The target is a SpoIIAA-like protein from Flavobacteriaceae.

Target sequence: MLDISNSTMVIEPLKVLDTEIGEIKIYDNLIIMEGKEDSLFSFRTGIFILLNLISQVGIRPVVYISNRVNNYSVDPNDYKYLEMIPNLKGIAVVSYSDWAKNAAKLEKRFYKKPFETFGSLDEAKEWASSLLE

Starting nanobody, numbered sequentially along its chain: QVKLQQSGGGLVQPGGSLRLSCAASESILSLSLYGWYRQAPGNQRELVATITSNGLTYYADSVKGRFTISRDNAKNTVYLQMNNLEPGDTAVYYCNLLVLERPSDIDEYWGQGTQVTVSS

Here is the predicted structure of the unmutated complex.
């Protein structure tokens, strides 16, 4: 459902998963993940969840957005698994500090498909729309 | 435990074709992804093509239009048809299988590798 009276588009997720590593909101063409603060992040567990979700959405193109409101560790060598997913068109990382933005830029070097960093969810969503055209 | 046995490969002239095969030792009933990777000497291993259990495919830009990945689930086999081969395609090609059965782990299997050499 779209609400243009507020000069913003509000789209409800198809599914919300509350997992031990964070919250995942699933839309028609977006998957948005927010990792939990101070949890031991098992990147392989998060990647497994994403692989299952993206592979089961059929042929729909999707963009993954990592909304990094909290601090956690990431092993970027695991990005190789996401490269295998045919309908994953890109990865956006949203970071809220200069340190986090610089860290995300290093992660980009481990991913050979479209990958970009942003300072806000709105910017990331706009970039995602450009990949989905 | 799944084992991947590769076959095919060899020496071919530019413009030629080869078909690589990769047979899994057992049926994969879970969600799965096959991939073909290649590695030339001195280079990092690179993803070439993938195919999901429901037939969705991905190709690296360097091989689009020339390579075709396919799978035969009845034979537990994935194929890479390589047409219009160029010297830049010379590499060891590796079959890869990801099985997405358990939430805490990804089961990953690799074939033994096969050499493809394209030379005039």
């Amino acid at each position: 459902m779209l609400d243009i009276s507020n000069s913003t588009m509000v789209i409800e997720p198809l599914k919300v998963l509350d997992t031990e590593i964070g919250e995942i909101k699933i839309y028609d063409n977006l998957i948005i993940m927010e990792g939990k603060e101070d949890s031991l992040f098992s990147f392989r567990t998060g990647i497994f969840i994403l692989l299952n979700l993206i592979s089961q959405v059929g042929i729909r193109p999707v963009v993954y957005i990592s909304n990094r409101v909290n601090n956690y560790s990431v092993d970027p060598n695991d990005y190789k698994y996401l490269e295998m997913i045919p309908n994953l068109k890109g990865i956006a990382v949203v970071s809220y500090s200069d340190w986090a933005k610089n860290a995300a830029k290093l992660e980009k070097r481990f991913y050979k498909k479209p990958f970009e960093t942003f300072g806000s969810l709105d910017e990331a969503k706009e970039w995602a729309s450009s990949l989905l055209e | 435990q799944v084992k991947l046995q590769q076959s095919g490969g060899g020496l071919v002239q530019p413009g030629g074709s080869l078909r690589l095969s990769c047979a899994a030792s057992e049926s994969i009933l879970s969600l799965s992804l096959y991939g073909w990777y290649r590695q030339a000497p001195g280079n990092q291993r690179e993803l070439v093509a993938t195919i999901t259990s429901n037939g969705l495919t991905y190709y690296a830009d360097s091989v689009k239009g020339r390579f075709t990945i396919s799978r035969d689930n009845a034979k537990n086999t994935v194929y890479l048809q390589m047409n219009n081969l160029e010297p830049g395609d010379t590499a060891v090609y590796y079959c890869n299988l990801l099985v997405l059965e358990r939430p805490s782990d990804i089961d990953e299997y690799w074939g033994q590798g096969t050499q493809v050499t394209v030379s005039s």

All structures and binding effects described here come from prediction rather than measurement.

## Mutant 1: L100Q

Taken on its own, L100Q appears to disfavor binding in the predictions. In CDR3, L100 lies against the target's helical residues F48 and L51. Glutamine keeps only F48, and neighboring contacts rearrange. Its polar amide probably suits this hydrophobic patch poorly. The starting nanobody remains the working design.

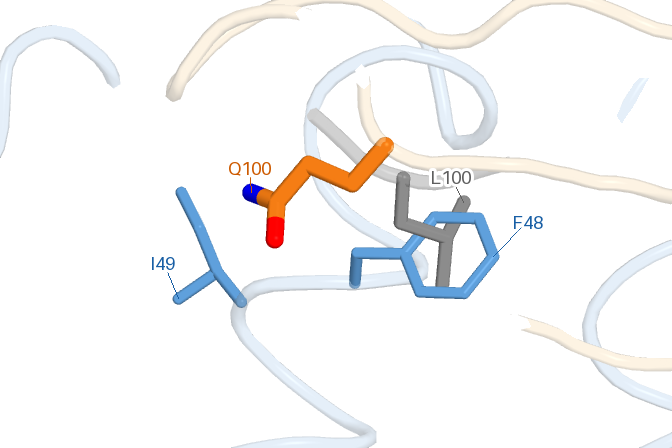
L100Q near target F48 and I49, with the old binder overlaid on the new pose (old side chain gray, new orange, target blue). Here and below, any dashes link polar atoms that lie close in one sampled model; only those that persist from model to model count as bonds in the text.

## Mutant 2: L31F/L33F/Y58L/L100Y

The thing to know about L31F/L33F/Y58L/L100Y is that it greatly weakens the predicted interaction. In CDR1, L31 meets target N52 and S55, and L33 meets M84 and I85, while CDR2's Y58 covers target P86 and K113. The mutant has no reliable pose. Three new aromatic rings may crowd the interface, but no single mutation can be blamed. All are dropped.

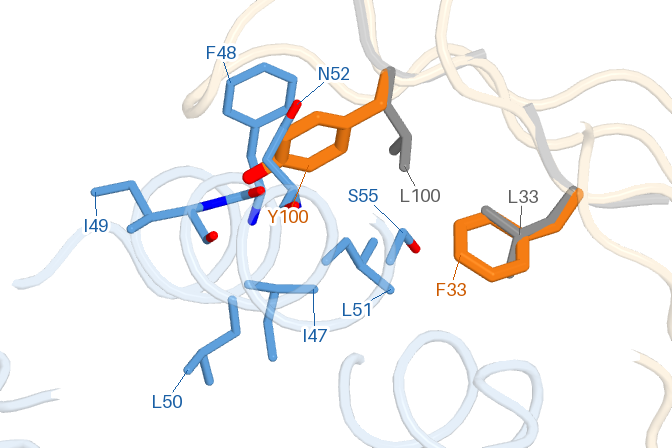
L33F and L100Y overlaid on the earlier pose, near target F48, L51, N52 and S55.

## Mutant 3: Y58W/L98V

As a result of Y58W/L98V, predicted affinity increases. Both positions keep their target partners: P86 and K113 for W58, and Y81 and M84 for V98 in CDR3. Tryptophan may offer proline and lysine a broader face, and valine may fit more compactly, though the contacts cannot apportion the gain. Both enter the working design.

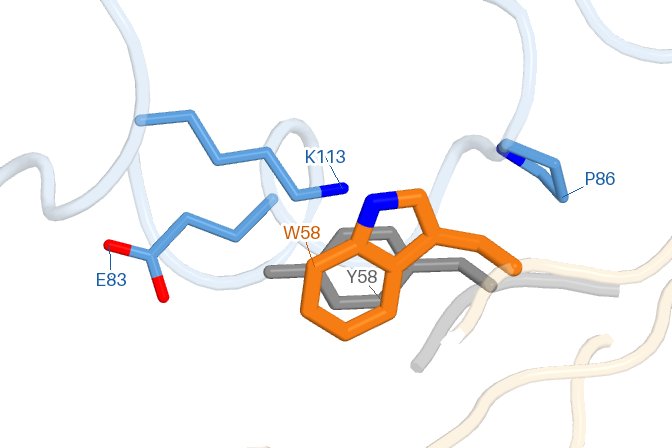
Y58W beside target E83, P86 and K113.

## Mutant 4: L33V/L56Y/T57W/W58K

In the L33V/L56Y/T57W/W58K mutant, the modelled interaction is much weaker. Beforehand, binder L33 touches target M84, while in CDR2, L56 nestles against target I59, P86 and N87, and T57 only grazes P86. No trustworthy pose emerges. Extra bulk could disturb this fit, and K58 would put a positive charge near target K113. The working design stands.

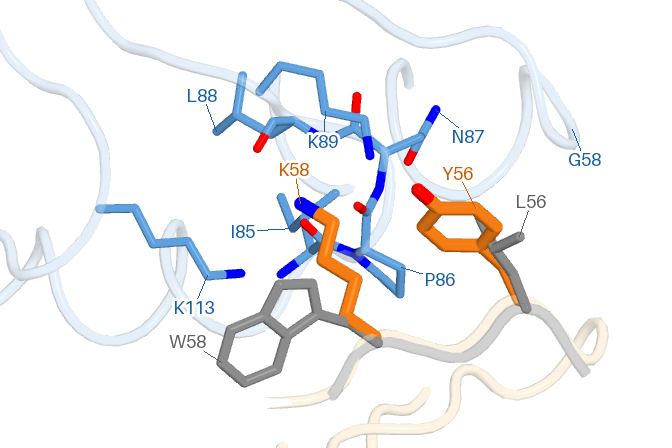
L56Y and W58K overlaid on the earlier pose, near target P86, N87 and K113.

## Mutant 5: L100P

The predicted outcome of L100P is a more stable complex. Proline retains leucine's contacts with target F48 and L51, and binder I106 gains packing against target R44. Unlike glutamine, proline keeps this spot nonpolar, and its ring may also hold CDR3 in a favorable shape. P100 is carried forward.

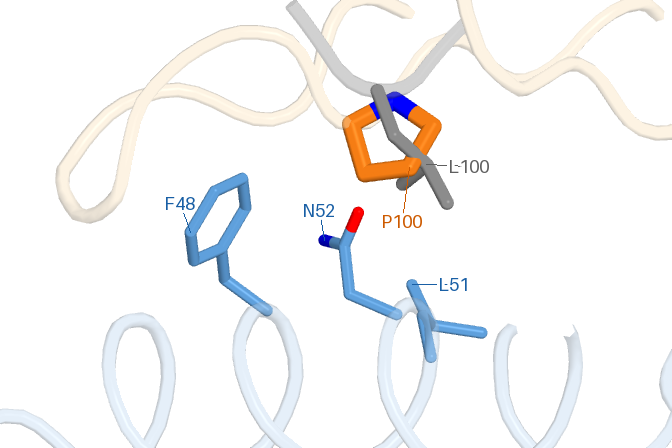
L100P beside target F48, L51 and N52.

## Mutant 6: L31H/V98D/E101W/I106V

Predicted binding strength for L31H/V98D/E101W/I106V is far below that of the working design. Binder L31 had rested on target L51, N52 and S55, and I106 on R44, I47 and Y81, while E101 hardly reached F48. The mutant cannot be placed with confidence. One suspect among the four is V98D, which would bury a charge against target Y81 and M84. None is kept.

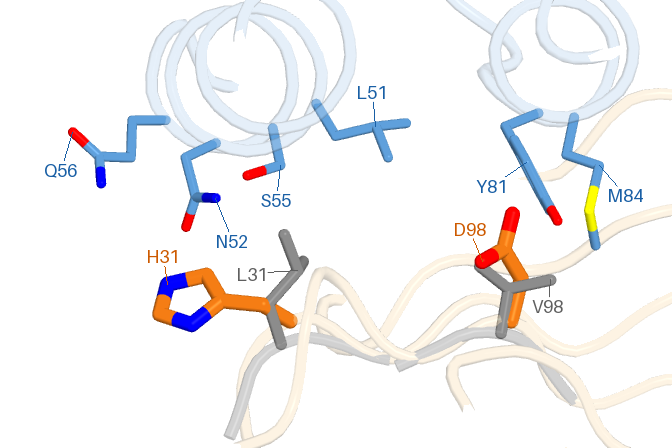
L31H and V98D overlaid on the earlier pose, near target L51, N52, S55, Y81 and M84.

## Mutant 7: T52I/E101R/R102S/S104R

Taken together, T52I/E101R/R102S/S104R appears to favor binding in the predictions. In CDR2, I52 keeps threonine's contact with target P86 and adds S55, whose backbone now hydrogen-bonds to binder N54. In CDR3, S104 only brushed target R44, whereas the longer R104 lies against F41. Positions 101 and 102 stay marginal to target F48. Binder P103 gains target T45, while I106 loses I47.

The wider contact plausibly explains the gain, although no mutation is isolated. All four join the working design.

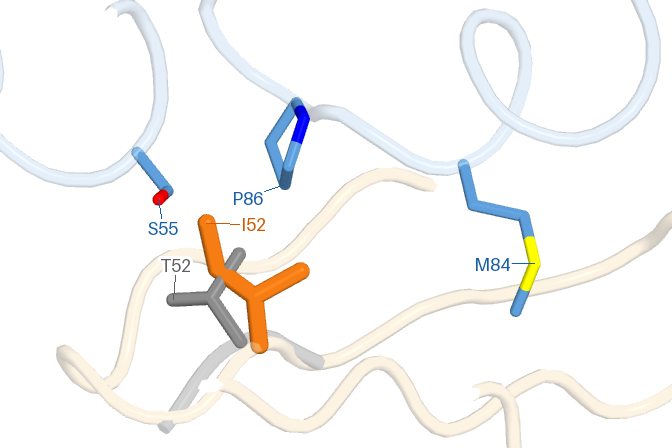
T52I beside target S55, M84 and P86.

## Mutant 8: I106E

The thing to know about I106E is that it sharply weakens the modelled interaction. Isoleucine packs against target R44 and Y81. Glutamate might look like a natural partner for that arginine, yet no dependable pose results. The site probably needs nonpolar packing against the arginine's carbon chain and the tyrosine ring. I106 stays.

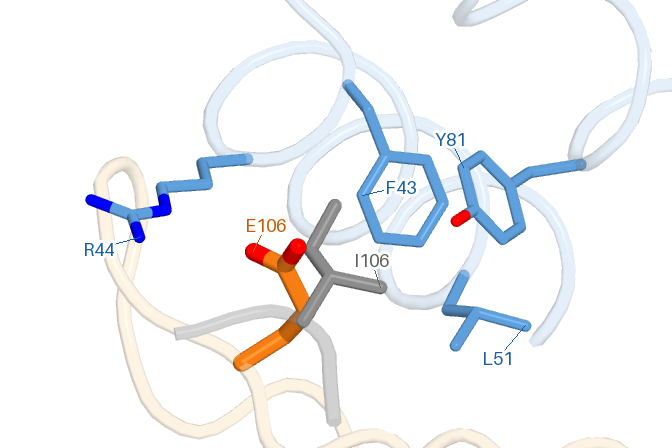
I106E near target F43, R44, L51 and Y81.

## Mutant 9: V98L/P100L

As a result of V98L/P100L, predicted affinity falls steeply. The restored leucines keep the same target partners, Y81 and M84 at position 98, and F48 and L51 at 100. However, binder I106 loses target Y81, even as L33 gains L51. Two larger side chains, without proline's restraint, may shift CDR3, which would agree with mutant 5. The working design keeps V98 and P100.

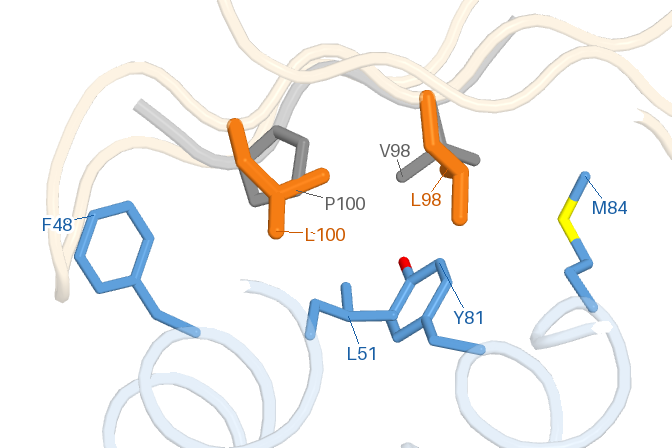
V98L and P100L beside target F48, L51, Y81 and M84.

## Mutant 10: R101P

In the R101P mutant, the predicted interaction is weakened. Neither residue does more than skim target F48, but binder P103 loses its contact with target T45. The effect is therefore probably indirect: proline, helpful one position earlier, may bend the loop unfavorably here. R101 is retained.

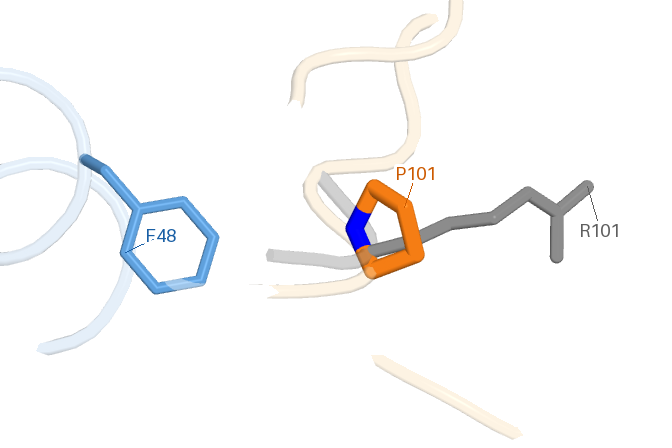
R101P near target F48.

## Mutant 11: N96W/P103H

The computed outcome of N96W/P103H is a much less stable complex. At the base of CDR3, N96 scarcely touches target M84, while P103 sits against target T45 and F48. The mutant lacks a credible pose. Tryptophan may not fit, or histidine may spoil the turn that proline supports. Both are discarded.

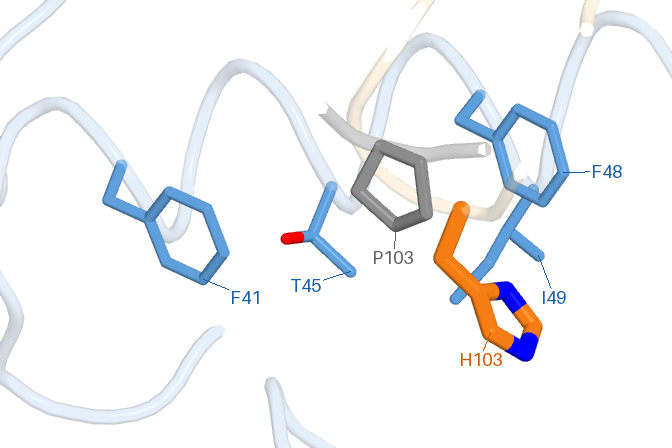
P103H overlaid on the earlier pose, near target F41, T45 and F48.

## Mutant 12: L33T/I52P/L56P/P103G

Binding strength for L33T/I52P/L56P/P103G is predicted to be far lower than for the working design. The original residues all pack on the target: L33 on M84, I52 and L56 around P86, and P103 on T45 and F48. No convincing pose remains. Two prolines could distort CDR2, while threonine and glycine offer less nonpolar surface. The working design is unchanged.

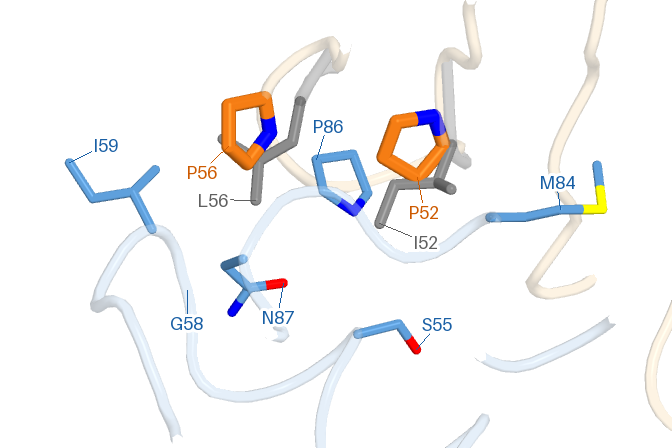
I52P and L56P overlaid on the earlier pose, near target S55, I59, P86 and N87.

## Mutant 13: W58Y/S102R

Taken as a pair, W58Y/S102R is predicted to disfavor binding. Tyrosine still meets target P86 and K113, and position 102 stays at the fringe of F48. Elsewhere, binder framework residue L47 loses target M84, and I106 loses R44. As in mutant 3, the design with tryptophan fares better, but a second mutation again clouds the comparison. W58 and S102 stay.

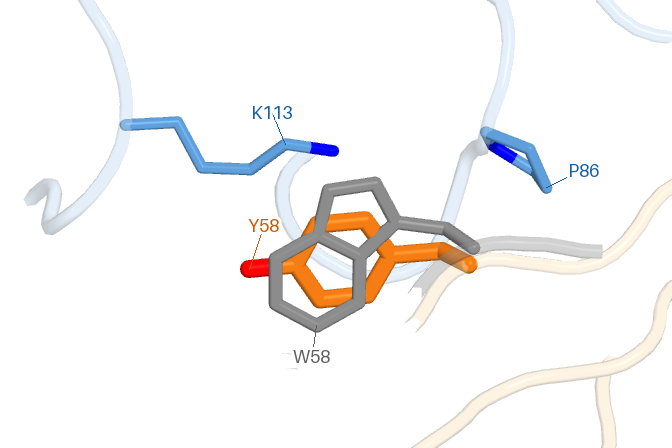
W58Y beside target P86 and K113.

## Mutant 14: L31Q/T50W/W58Y/E108I

The thing to know about L31Q/T50W/W58Y/E108I is that it severely weakens the predicted interaction. Binder T50, in CDR2, hydrogen-bonds to the backbone of target M84. E108, in CDR3, forms a salt bridge with target K80 and a hydrogen bond with Y81. The mutant's pose is unreliable. Losing those polar anchors is a plausible cause, though altered packing at 31 and 58 may contribute. None is adopted.

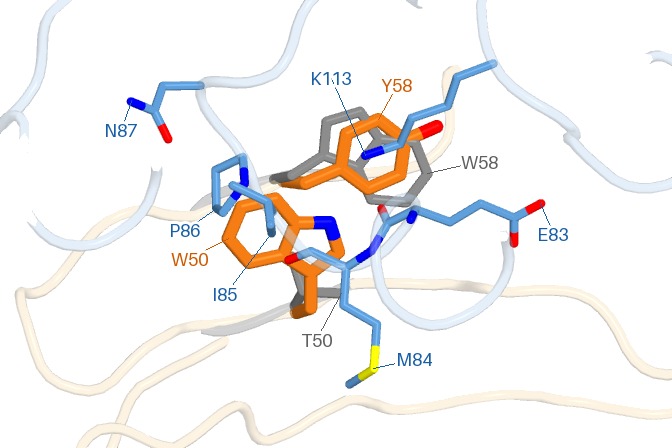
T50W and W58Y overlaid on the earlier pose, near target E83, M84, P86 and K113.

## Mutant 15: L31I/L33V

As a result of L31I/L33V, predicted affinity drops substantially. I31 keeps target L51 and N52 but loses S55, and V33 still touches target M84. One lost contact hardly explains so large a drop. Both replacements branch next to the backbone, which may suit CDR1 less well than leucine. Both are set aside.

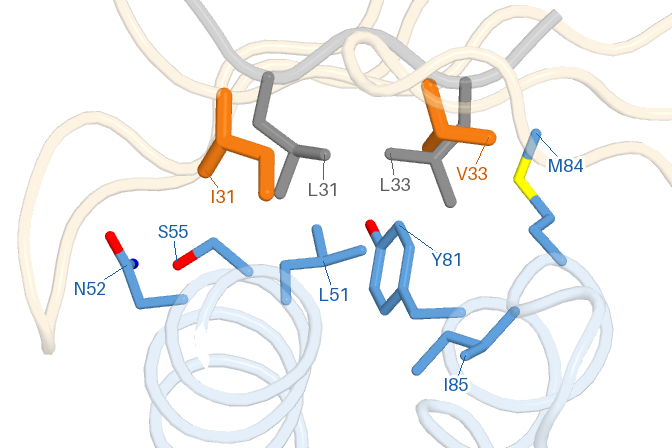
L31I and L33V beside target L51, N52, S55 and M84.

## The resulting design

The best design overall is mutant 7, carrying T52I/Y58W/L98V/L100P/E101R/R102S/S104R. It has a confidently modelled interface and is predicted to bind far better than the start.

Final sequence: QVKLQQSGGGLVQPGGSLRLSCAASESILSLSLYGWYRQAPGNQRELVATIISNGLTWYADSVKGRFTISRDNAKNTVYLQMNNLEPGDTAVYYCNLVVPRSPRDIDEYWGQGTQVTVSS

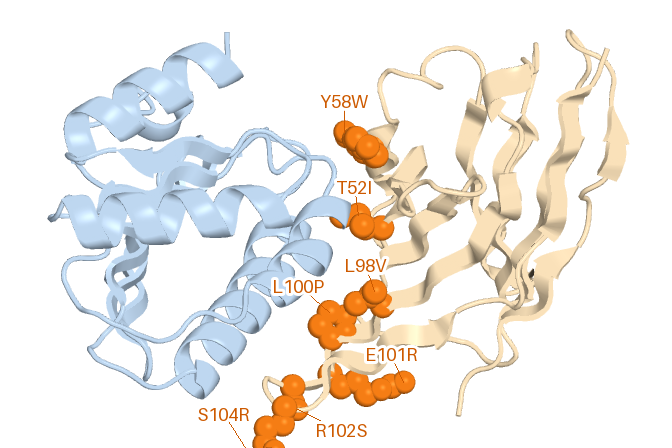
The final complex, with the target pale blue, the binder pale orange and the mutated side chains as orange spheres.

## What this target wants

The predictions favor mostly nonpolar packing on the target's helical surface and adjoining loops. In CDR3, they favor proline at 100 against target F48 and L51, and isoleucine at 106 against R44 and Y81, both supported by single mutations. Compact V98 on target Y81 and M84, P103 on T45 and F48, and long R104 on F41 extend that surface.

With evidence only from combined mutations, the predictions also favor leucines at 31 and 33, and I52, L56 and W58 around target P86. The modelled polar anchors are binder T50 and N54, bonded to the backbone of target M84 and S55, and E108, paired with target K80 and Y81.

The predictions argue against glutamine at 100, proline at 101 and glutamate at 106, despite the nearby target arginine. More tentatively, they discourage crowding packed sites with several aromatics, putting prolines into CDR2, or replacing the CDR1 leucines, even with close relatives.